User: This site on uroporphyrin-III C-methyltransferase from Bacilli mixes positively charged arginines and lysines with greasy tryptophan and valine side chains. How can a minibinder satisfy both?

Target: MAATPSSITDSRQPASAKMDTGVPRFVWARHSVNGAGGMGMPVSIKRIYEGASEDDGIRILVDRVWPRGVSREEAKLDHWMKEVAPSADLRKWFGHDQDRFGEFRERYLDELAGGIQKSGLERLKKIVAENRGNATLLYGAKDETHNQAVVLMEVLEDS

Starting binder: QLNWREMDKDEFLSWVMNLFKDFVEETGGKNVSKAAFREALSKELGGDGDAVYELFVSLYRSLSPADAADYASMYDLDEYIKKIV

Predicted structure:
């Protein structure tokens, strides 16, 4: 569920149904999830602090630094793909400021297309394809709608 | 609480880098030296402090120059890291 300012809800609802009222929203009805992914199923995203679930599939951390207070055993990661994360400079500039997310997204997409992160993205796509999209991207940020995992999910769905 | 002896290299480096970042922030960057950080680790970790410090220095020095710079930049510790390694 993609991003226009008010109708892109967080895709993760505590109850069950995805109600996309925080949809900032952007993914259009004209792009089907199947068509966007080309692989059948879209990936999920989840805060690492929510804990592992059997429904997570392959668990992939996409933060550059290890999350505070989480042991490797508790994280139950299959991969830590720090090479796909935003550059340190971009992350510092963004500073978790949601008003900067639009520009953050554009600059991060540039890094993924031609920066050091390009090869990391290629590897991520391969892992996701090998697992038929049964994968969850993990992140530490408190803002569940304005972070790098949201951008990566969009990229993977458009592939 | 964390069993640092069971951490892999990247997990351990990240854990100690976070302790170092906390130390730098707590002191305002004014008392950053090998001795001061070593003392801070001993205060935090008790008898394990010296072992953690020595392992951190060994592992950090084993990084390629590019990886070492990347670690320092990720934690915003570029101007402090050489004072303790």
């Amino acid at each position: 569920m993609a991003a226009t300012p008010s109708s892109i809800t967080d895709s993760r609802q505590p109850a069950s149904a995805k109600m996309d009222t925080g949809v900032p929203r952007f993914v259009w009805a004209r792009h089907s999830v199947n068509g966007a992914g080309g692989m059948g199923m879209p990936v999920s995203i989840k805060r690492i602090y929510e804990g592992a679930s059997e429904d997570d599939g392959i668990r992939i951390l996409v933060d550059r630094v290890w999350p505070r207070g989480v042991s490797r055993e508790e994280a139950k990661l299959d991969h830590w793909m720090k090479e796909v994360a935003p550059s340190a400079d971009l992350r510092k500039w963004f500073g978790h400021d949601q008003d900067r997310f639009g520009e953050f997204r554009e600059r991060y997409l540039d890094e993924l297309a031609g920066g050091i992160q390009k090869s990391g993205l290629e590897r991520l796509k391969k892992i996701v394809a090998e697992n038929r999209g049964n994968a969850t991207l993990l992140y530490g940020a408190k803002d569940e709608t304005h972070n790098q995992a949201v951008v990566l999910m969009e990229v993977l769905e458009d592939s | 609480q964390l069993n640092w002896r069971e951490m892999d290299k990247d997990e351990f480096l990240s854990w100690v880098m976070n302790l170092f970042k906390d130390f730098v922030e707590e002191t305002g960057g004014k008392n950053v030296s090998k001795a001061a950080f070593r003392e801070a680790l001993s205060k935090e970790l008790g008898g394990d402090g010296d072992a953690v410090y020595e392992l951190f220095v060994s592992l950090y020095r084993s990084l390629s120059p590019a990886d070492a710079a990347d670690y320092a930049s990720m934690y915003d510790l570029d101007e402090y890291i050489k004072k303790i390694v």

Advisor: It starts by offering salt bridges and packing, mainly from helices 1 and 4. All structures and binding changes here are computed predictions, not laboratory measurements.

User: Binder Glu11 in helix 1 touches target Trp66 and Arg72; Met74 in helix 4 touches target Arg64, Val65 and Arg91. With p.Glu11Met and p.Met74Trp, does it still hold on as well?

Advisor: Yes, and even better, by prediction, making this the parent sequence. Met11 keeps the same partners, while Trp74 adds target Ser87 and Ala88 in a shifted pose. The broad ring may help, but neither swap is isolated.

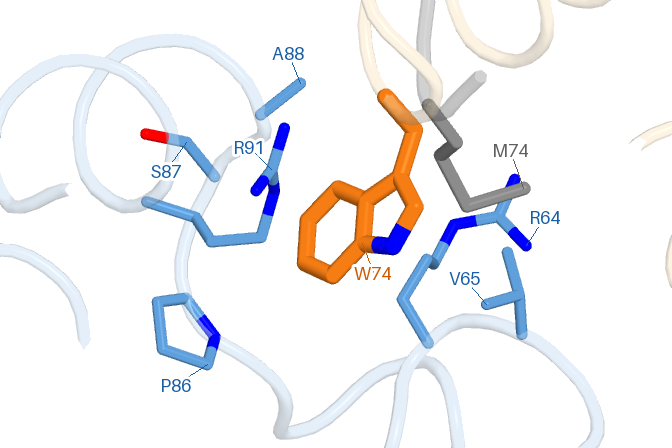
Binder p.Met74Trp, old side chain gray and new orange, with target Arg64, Val65 and Arg91 in blue. Here and below, any dashes link polar atoms that lie close in one sampled model; the description keeps to bonds found in a majority of the models.

User: Binder loop residue Leu2 touches target Ser71, and Met11 touches target Trp66 and Arg72. Would p.Leu2Tyr with p.Met11Leu be preferred?

Advisor: No, the parent is predicted to bind far better. The candidate cannot be placed reliably, so contacts offer no explanation.

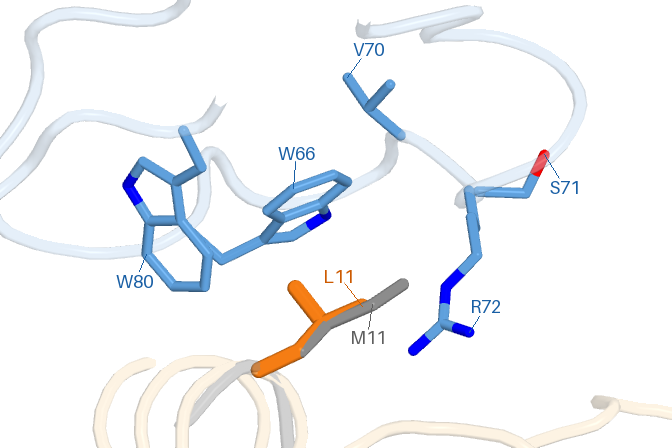
Binder p.Met11Leu laid onto the earlier pose, near target Trp66 and Arg72.

User: Binder Asn18 in helix 1 lies against target Arg68, and Trp74 against the target's Arg64 and Val65 patch. Are p.Asn18Glu and p.Trp74Leu worth it?

Advisor: Probably not; binding is predicted to fall. No dependable pose emerges, though losing the ring may cost packing.

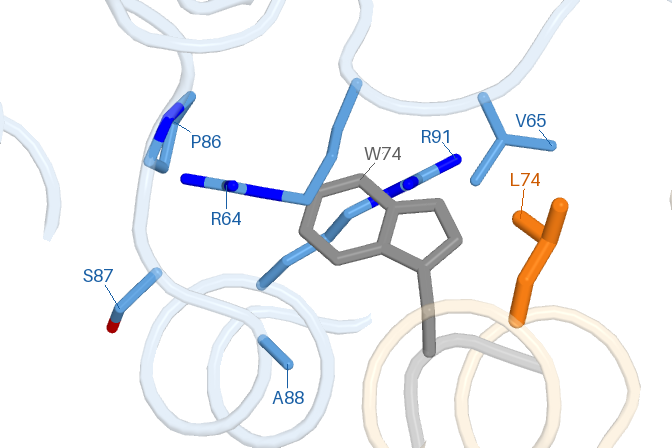
Binder p.Trp74Leu near target Arg64, Val65 and Arg91.

User: Is binding preserved, improved or reduced by p.Asn18Gly, which removes that side chain beside target Arg68?

Advisor: Improved, in the prediction, and the swap stays. Gly18 only grazes Arg68. The binder shifts, losing contacts with target Ser71, Arg72 and Lys82, while its Asp70, Tyr71 and Trp74 gain packing against target Arg64, Val65 and Asp63 respectively. Removing bulk may let helix 4 settle better.

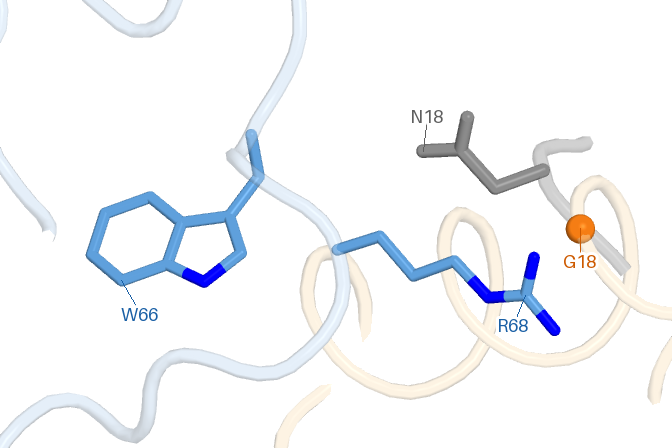
Binder p.Asn18Gly near target Trp66 and Arg68.

User: Binder Ser73 in helix 4 brushes target Ala88, Arg91 and Lys92. Does p.Ser73Glu weaken binding?

Advisor: No, predicted binding looks unaffected, and the parent stays. Glu73 forms a salt bridge with Arg91 and touches Lys92, perhaps only repaying the cost of shedding water.

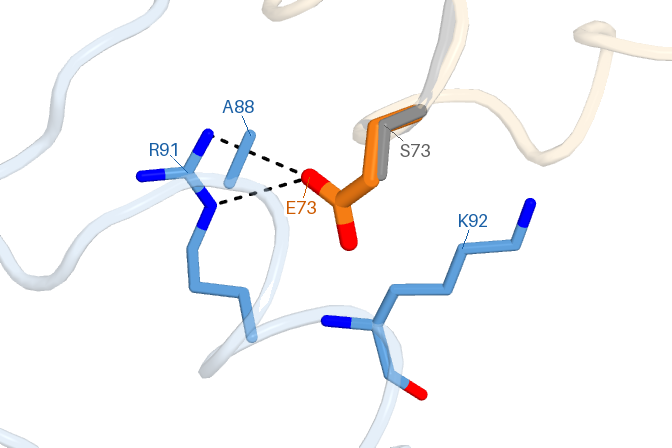
Binder p.Ser73Glu near target Arg91 and Lys92, with the old binder laid onto the new pose.

User: Binder loop residues Asp8 and Asp78 form salt bridges with target Arg72 and Lys92 respectively. Evaluate p.Asp8Asn with p.Asp78Glu: better, worse or equivalent?

Advisor: A far worse binder is predicted, with no trustworthy pose. Either the lost charge or the longer acid could be responsible.

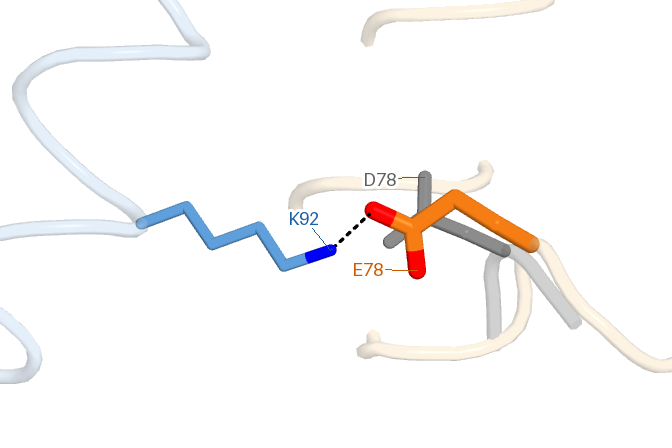
Binder p.Asp78Glu near target Lys92.

User: Binder Asp8 still pairs with target Arg72, and Ser73 skims target Arg91 and Lys92. Does a candidate with p.Asp8Trp and p.Ser73Glu hold on as well?

Advisor: Yes, it is expected to hold better, and both carry forward. Trp8 finds no stable partner, Glu73 bridges to Arg91, and binder Leu2 shifts onto target Leu77, Asp78 and His79. Since Glu73 alone is neutral, Trp8 or the combination probably matters, perhaps through that shift.

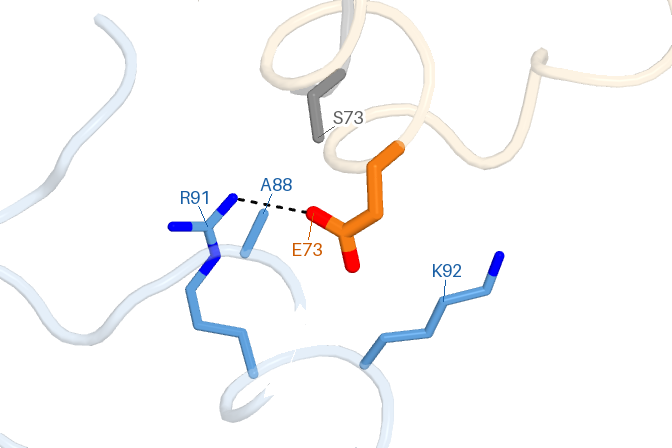
Binder p.Ser73Glu near target Ala88, Arg91 and Lys92.

User: Binder Tyr71 in helix 4 rests on target Val65. Would p.Tyr71Arg be preferred over the parent sequence?

Advisor: No, the parent's predicted binding is far better. Arg71 hardly reaches Val65, whose hydrophobic surface probably suits a ring better than a charge.

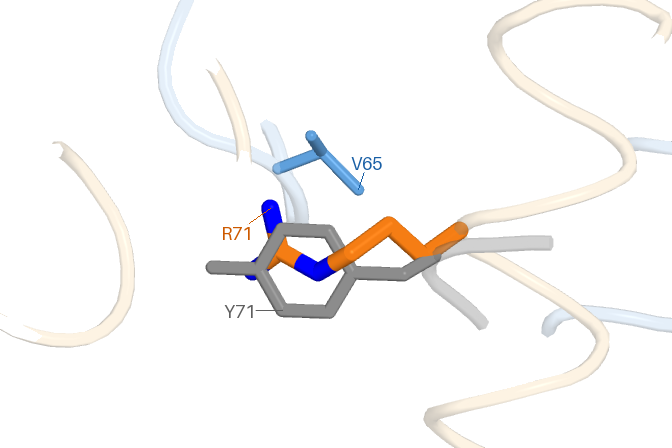
Binder p.Tyr71Arg near target Val65.

User: Binder Asp22 in helix 1 forms a salt bridge with target Arg68; Trp74 contacts target Pro5, Asp63, Arg64, Val65 and Arg91. Are p.Asp22Tyr and p.Trp74Asp worthwhile?

Advisor: Probably not; predicted binding falls steeply. The pose is unresolved, plausibly because a salt bridge and a large packing surface disappear together.

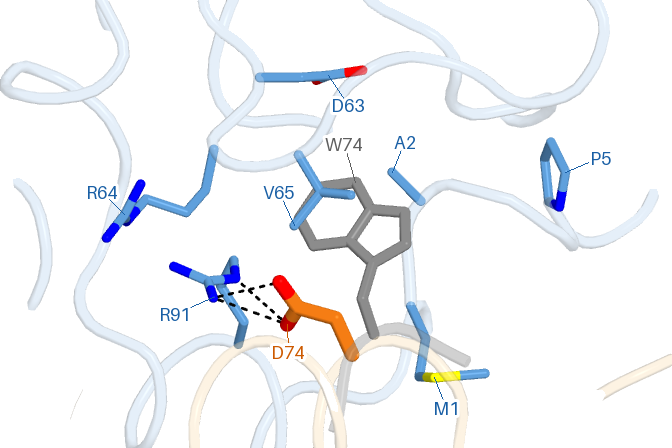
Binder p.Trp74Asp near target Asp63, Arg64, Val65 and Arg91.

User: Is binding preserved, improved or reduced with p.Asp22Tyr alone, replacing that partner of target Arg68?

Advisor: Greatly reduced, by prediction. Tyr22 makes no lasting contact, suggesting that the charge pair is important in itself.

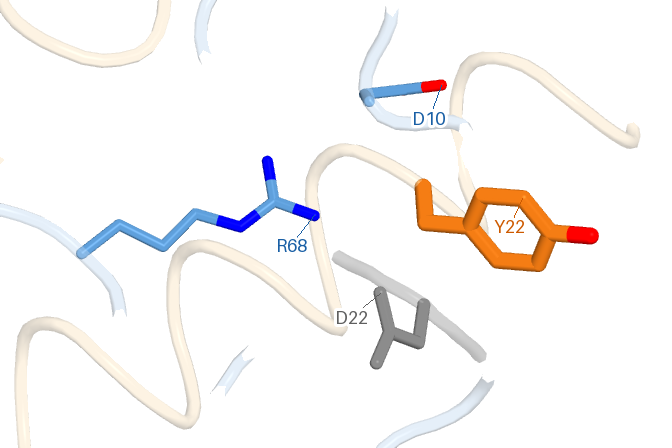
Binder p.Asp22Tyr near target Asp10 and Arg68.

User: Binder Leu2 lies along target Leu77 through Trp80, and Glu73 pairs with target Arg91. Does p.Leu2Ala with p.Glu73Lys weaken binding?

Advisor: Yes, a large loss is predicted. Ala2 makes backbone hydrogen bonds to target Leu77 and Asp78 but packs against Leu77 alone. Lys73 bridges to target Asp89 instead. Reduced packing or positive charge near Arg91 could be the cause.

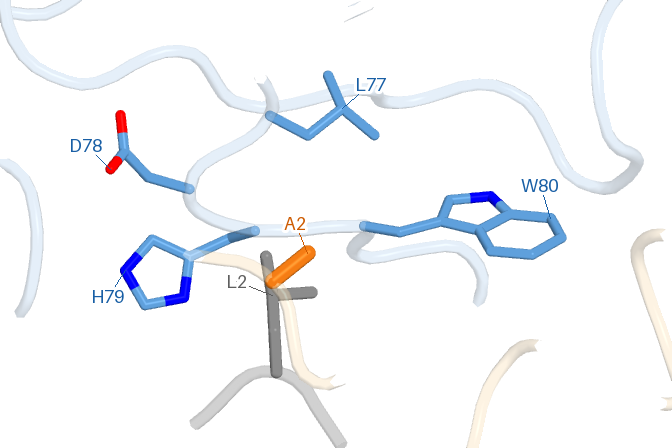
Binder p.Leu2Ala near target Leu77, Asp78, His79 and Trp80.

User: Binder Met11 now touches target Trp66, Ser71 and Arg72. Evaluate the reversion p.Met11Glu: better, worse or equivalent?

Advisor: Better, as modelled, giving a new parent sequence. Glu11 touches only Ser71, but binder Trp8 gains target Arg72 and binder Asp10 gains target Trp66, while Leu2 leaves its patch. The rearrangement may explain the gain, since tryptophan packs well against arginine.

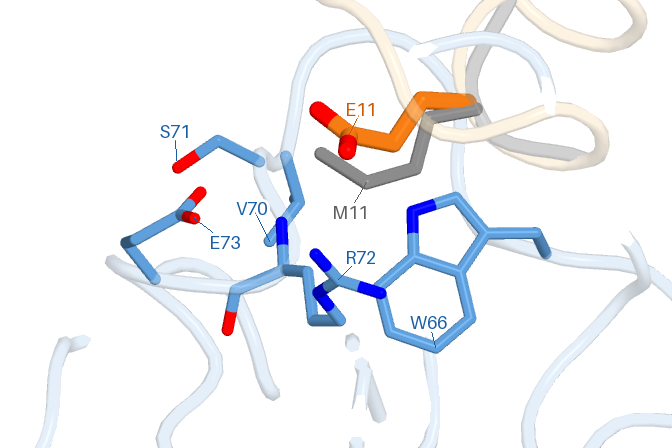
Binder p.Met11Glu near target Trp66, Ser71 and Arg72, with the old binder laid onto the new pose.

User: Binder loop residue Glu6 grazes target Ser7, and Glu11 meets target Ser71. With p.Glu6Asp and p.Glu11Ile, does it hold on as well?

Advisor: No, it is predicted to hold less well. Asp6 has no steady partner. Ile11 takes up target Trp66 and Arg72, possibly displacing binder Asp10 and Trp8, which lose those contacts.

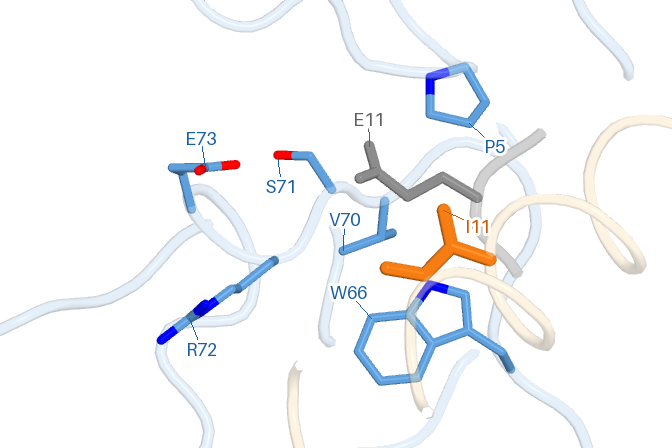
Binder p.Glu11Ile near target Trp66, Ser71 and Arg72.

User: Binder Glu11 touches target Ser71, while its neighbour Phe12 has no regular target contact. Would p.Glu11Asp with p.Phe12Tyr be preferred?

Advisor: No, the parent is expected to bind far better. Without a credible pose, the cause remains unclear.

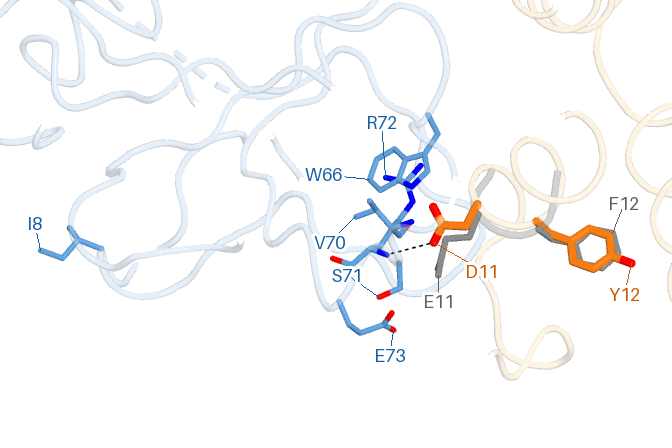
Binder p.Glu11Asp and p.Phe12Tyr near target Ile8, Trp66 and Ser71.

User: Binder loop residue Asn31 lacks a steady target partner, and Leu59 in helix 3 brushes target Ile8. Are p.Asn31Asp and p.Leu59His worth it?

Advisor: Not for binding; little change is expected, so neither is kept. Neither new residue engages the target steadily, which probably explains this.

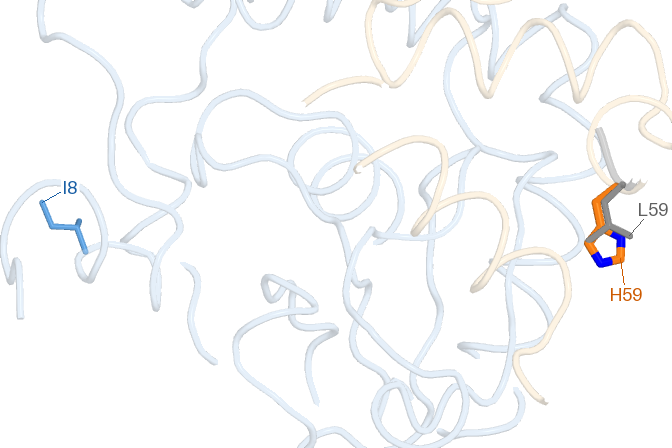
Binder p.Leu59His near target Ile8.

User: Binder Asp70 in helix 4 touches target Arg64; Trp74 covers target Asp63, Arg64, Val65 and Arg91. Is binding preserved, improved or reduced following p.Asp70Glu and p.Trp74Phe?

Advisor: Sharply reduced, in the prediction. Glu70 gains a salt bridge with Arg64, but Phe74 reaches only Val65 and Arg91. The smaller ring may cover too little, although Glu70 could share the blame.

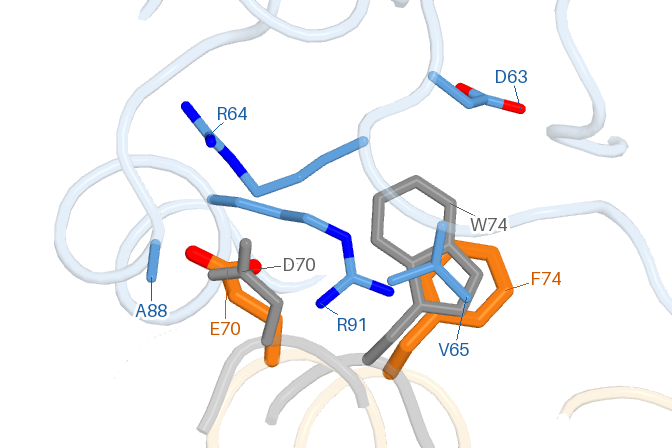
Binder p.Trp74Phe and p.Asp70Glu near target Asp63, Arg64, Val65 and Arg91.

User: Binder Phe20 in helix 1 makes no consistent target contact. Does p.Phe20Leu weaken binding?

Advisor: No, computed binding looks unaffected, and the parent stays. The pose shifts, but Leu20 also seems to lie outside the interface.

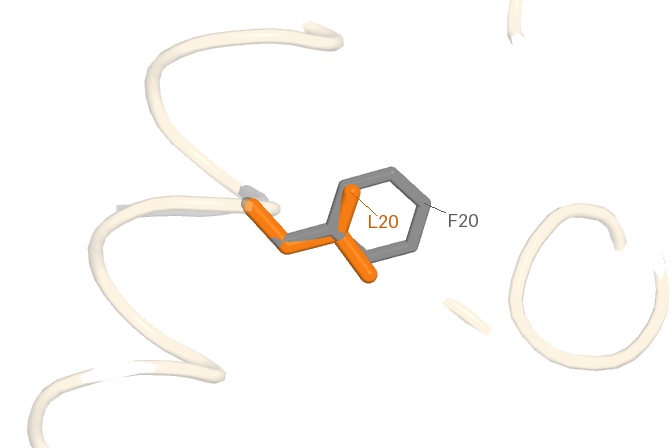
Binder p.Phe20Leu, with no target residue close enough to draw.

User: Which candidate is best overall?

Advisor: The one carrying p.Asp8Trp, p.Asn18Gly, p.Ser73Glu and p.Met74Trp. Its interface is confidently modelled, and its predicted binding is far better than the starting binder's.

Final binder: QLNWREMWKDEFLSWVMGLFKDFVEETGGKNVSKAAFREALSKELGGDGDAVYELFVSLYRSLSPADAADYAEWYDLDEYIKKIV

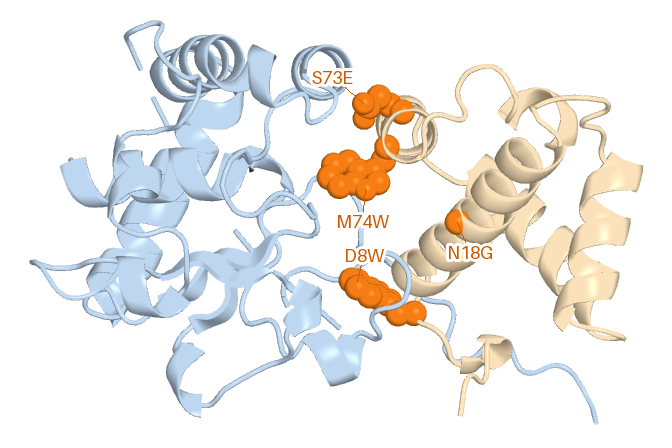
The final complex, target pale blue and binder pale orange, with side chains that differ from the start as orange spheres.

User: What does this target want from a binder?

Advisor: The predictions favor aromatic packing flanked by acids. Binder Trp74 covers target Asp63, Arg64, Val65 and Arg91; Tyr71 covers target Val65; and Trp8 meets target Trp66, Arg72 and Trp80. Binder Asp22, Glu73 and Asp78 pair with target Arg68, Arg91 and Lys92 respectively. In helix 1, they favor glutamate over methionine at 11, and tiny glycine at 18, whose backbone hydrogen-bonds to target Arg68.

They argue against arginine at binder position 71 and trading the acid at 22 for tyrosine. Shrinking Trp74 or reversing the charge at 73 also looks unfavorable, though that evidence comes only from paired swaps. An added salt bridge alone does not guarantee better predicted binding.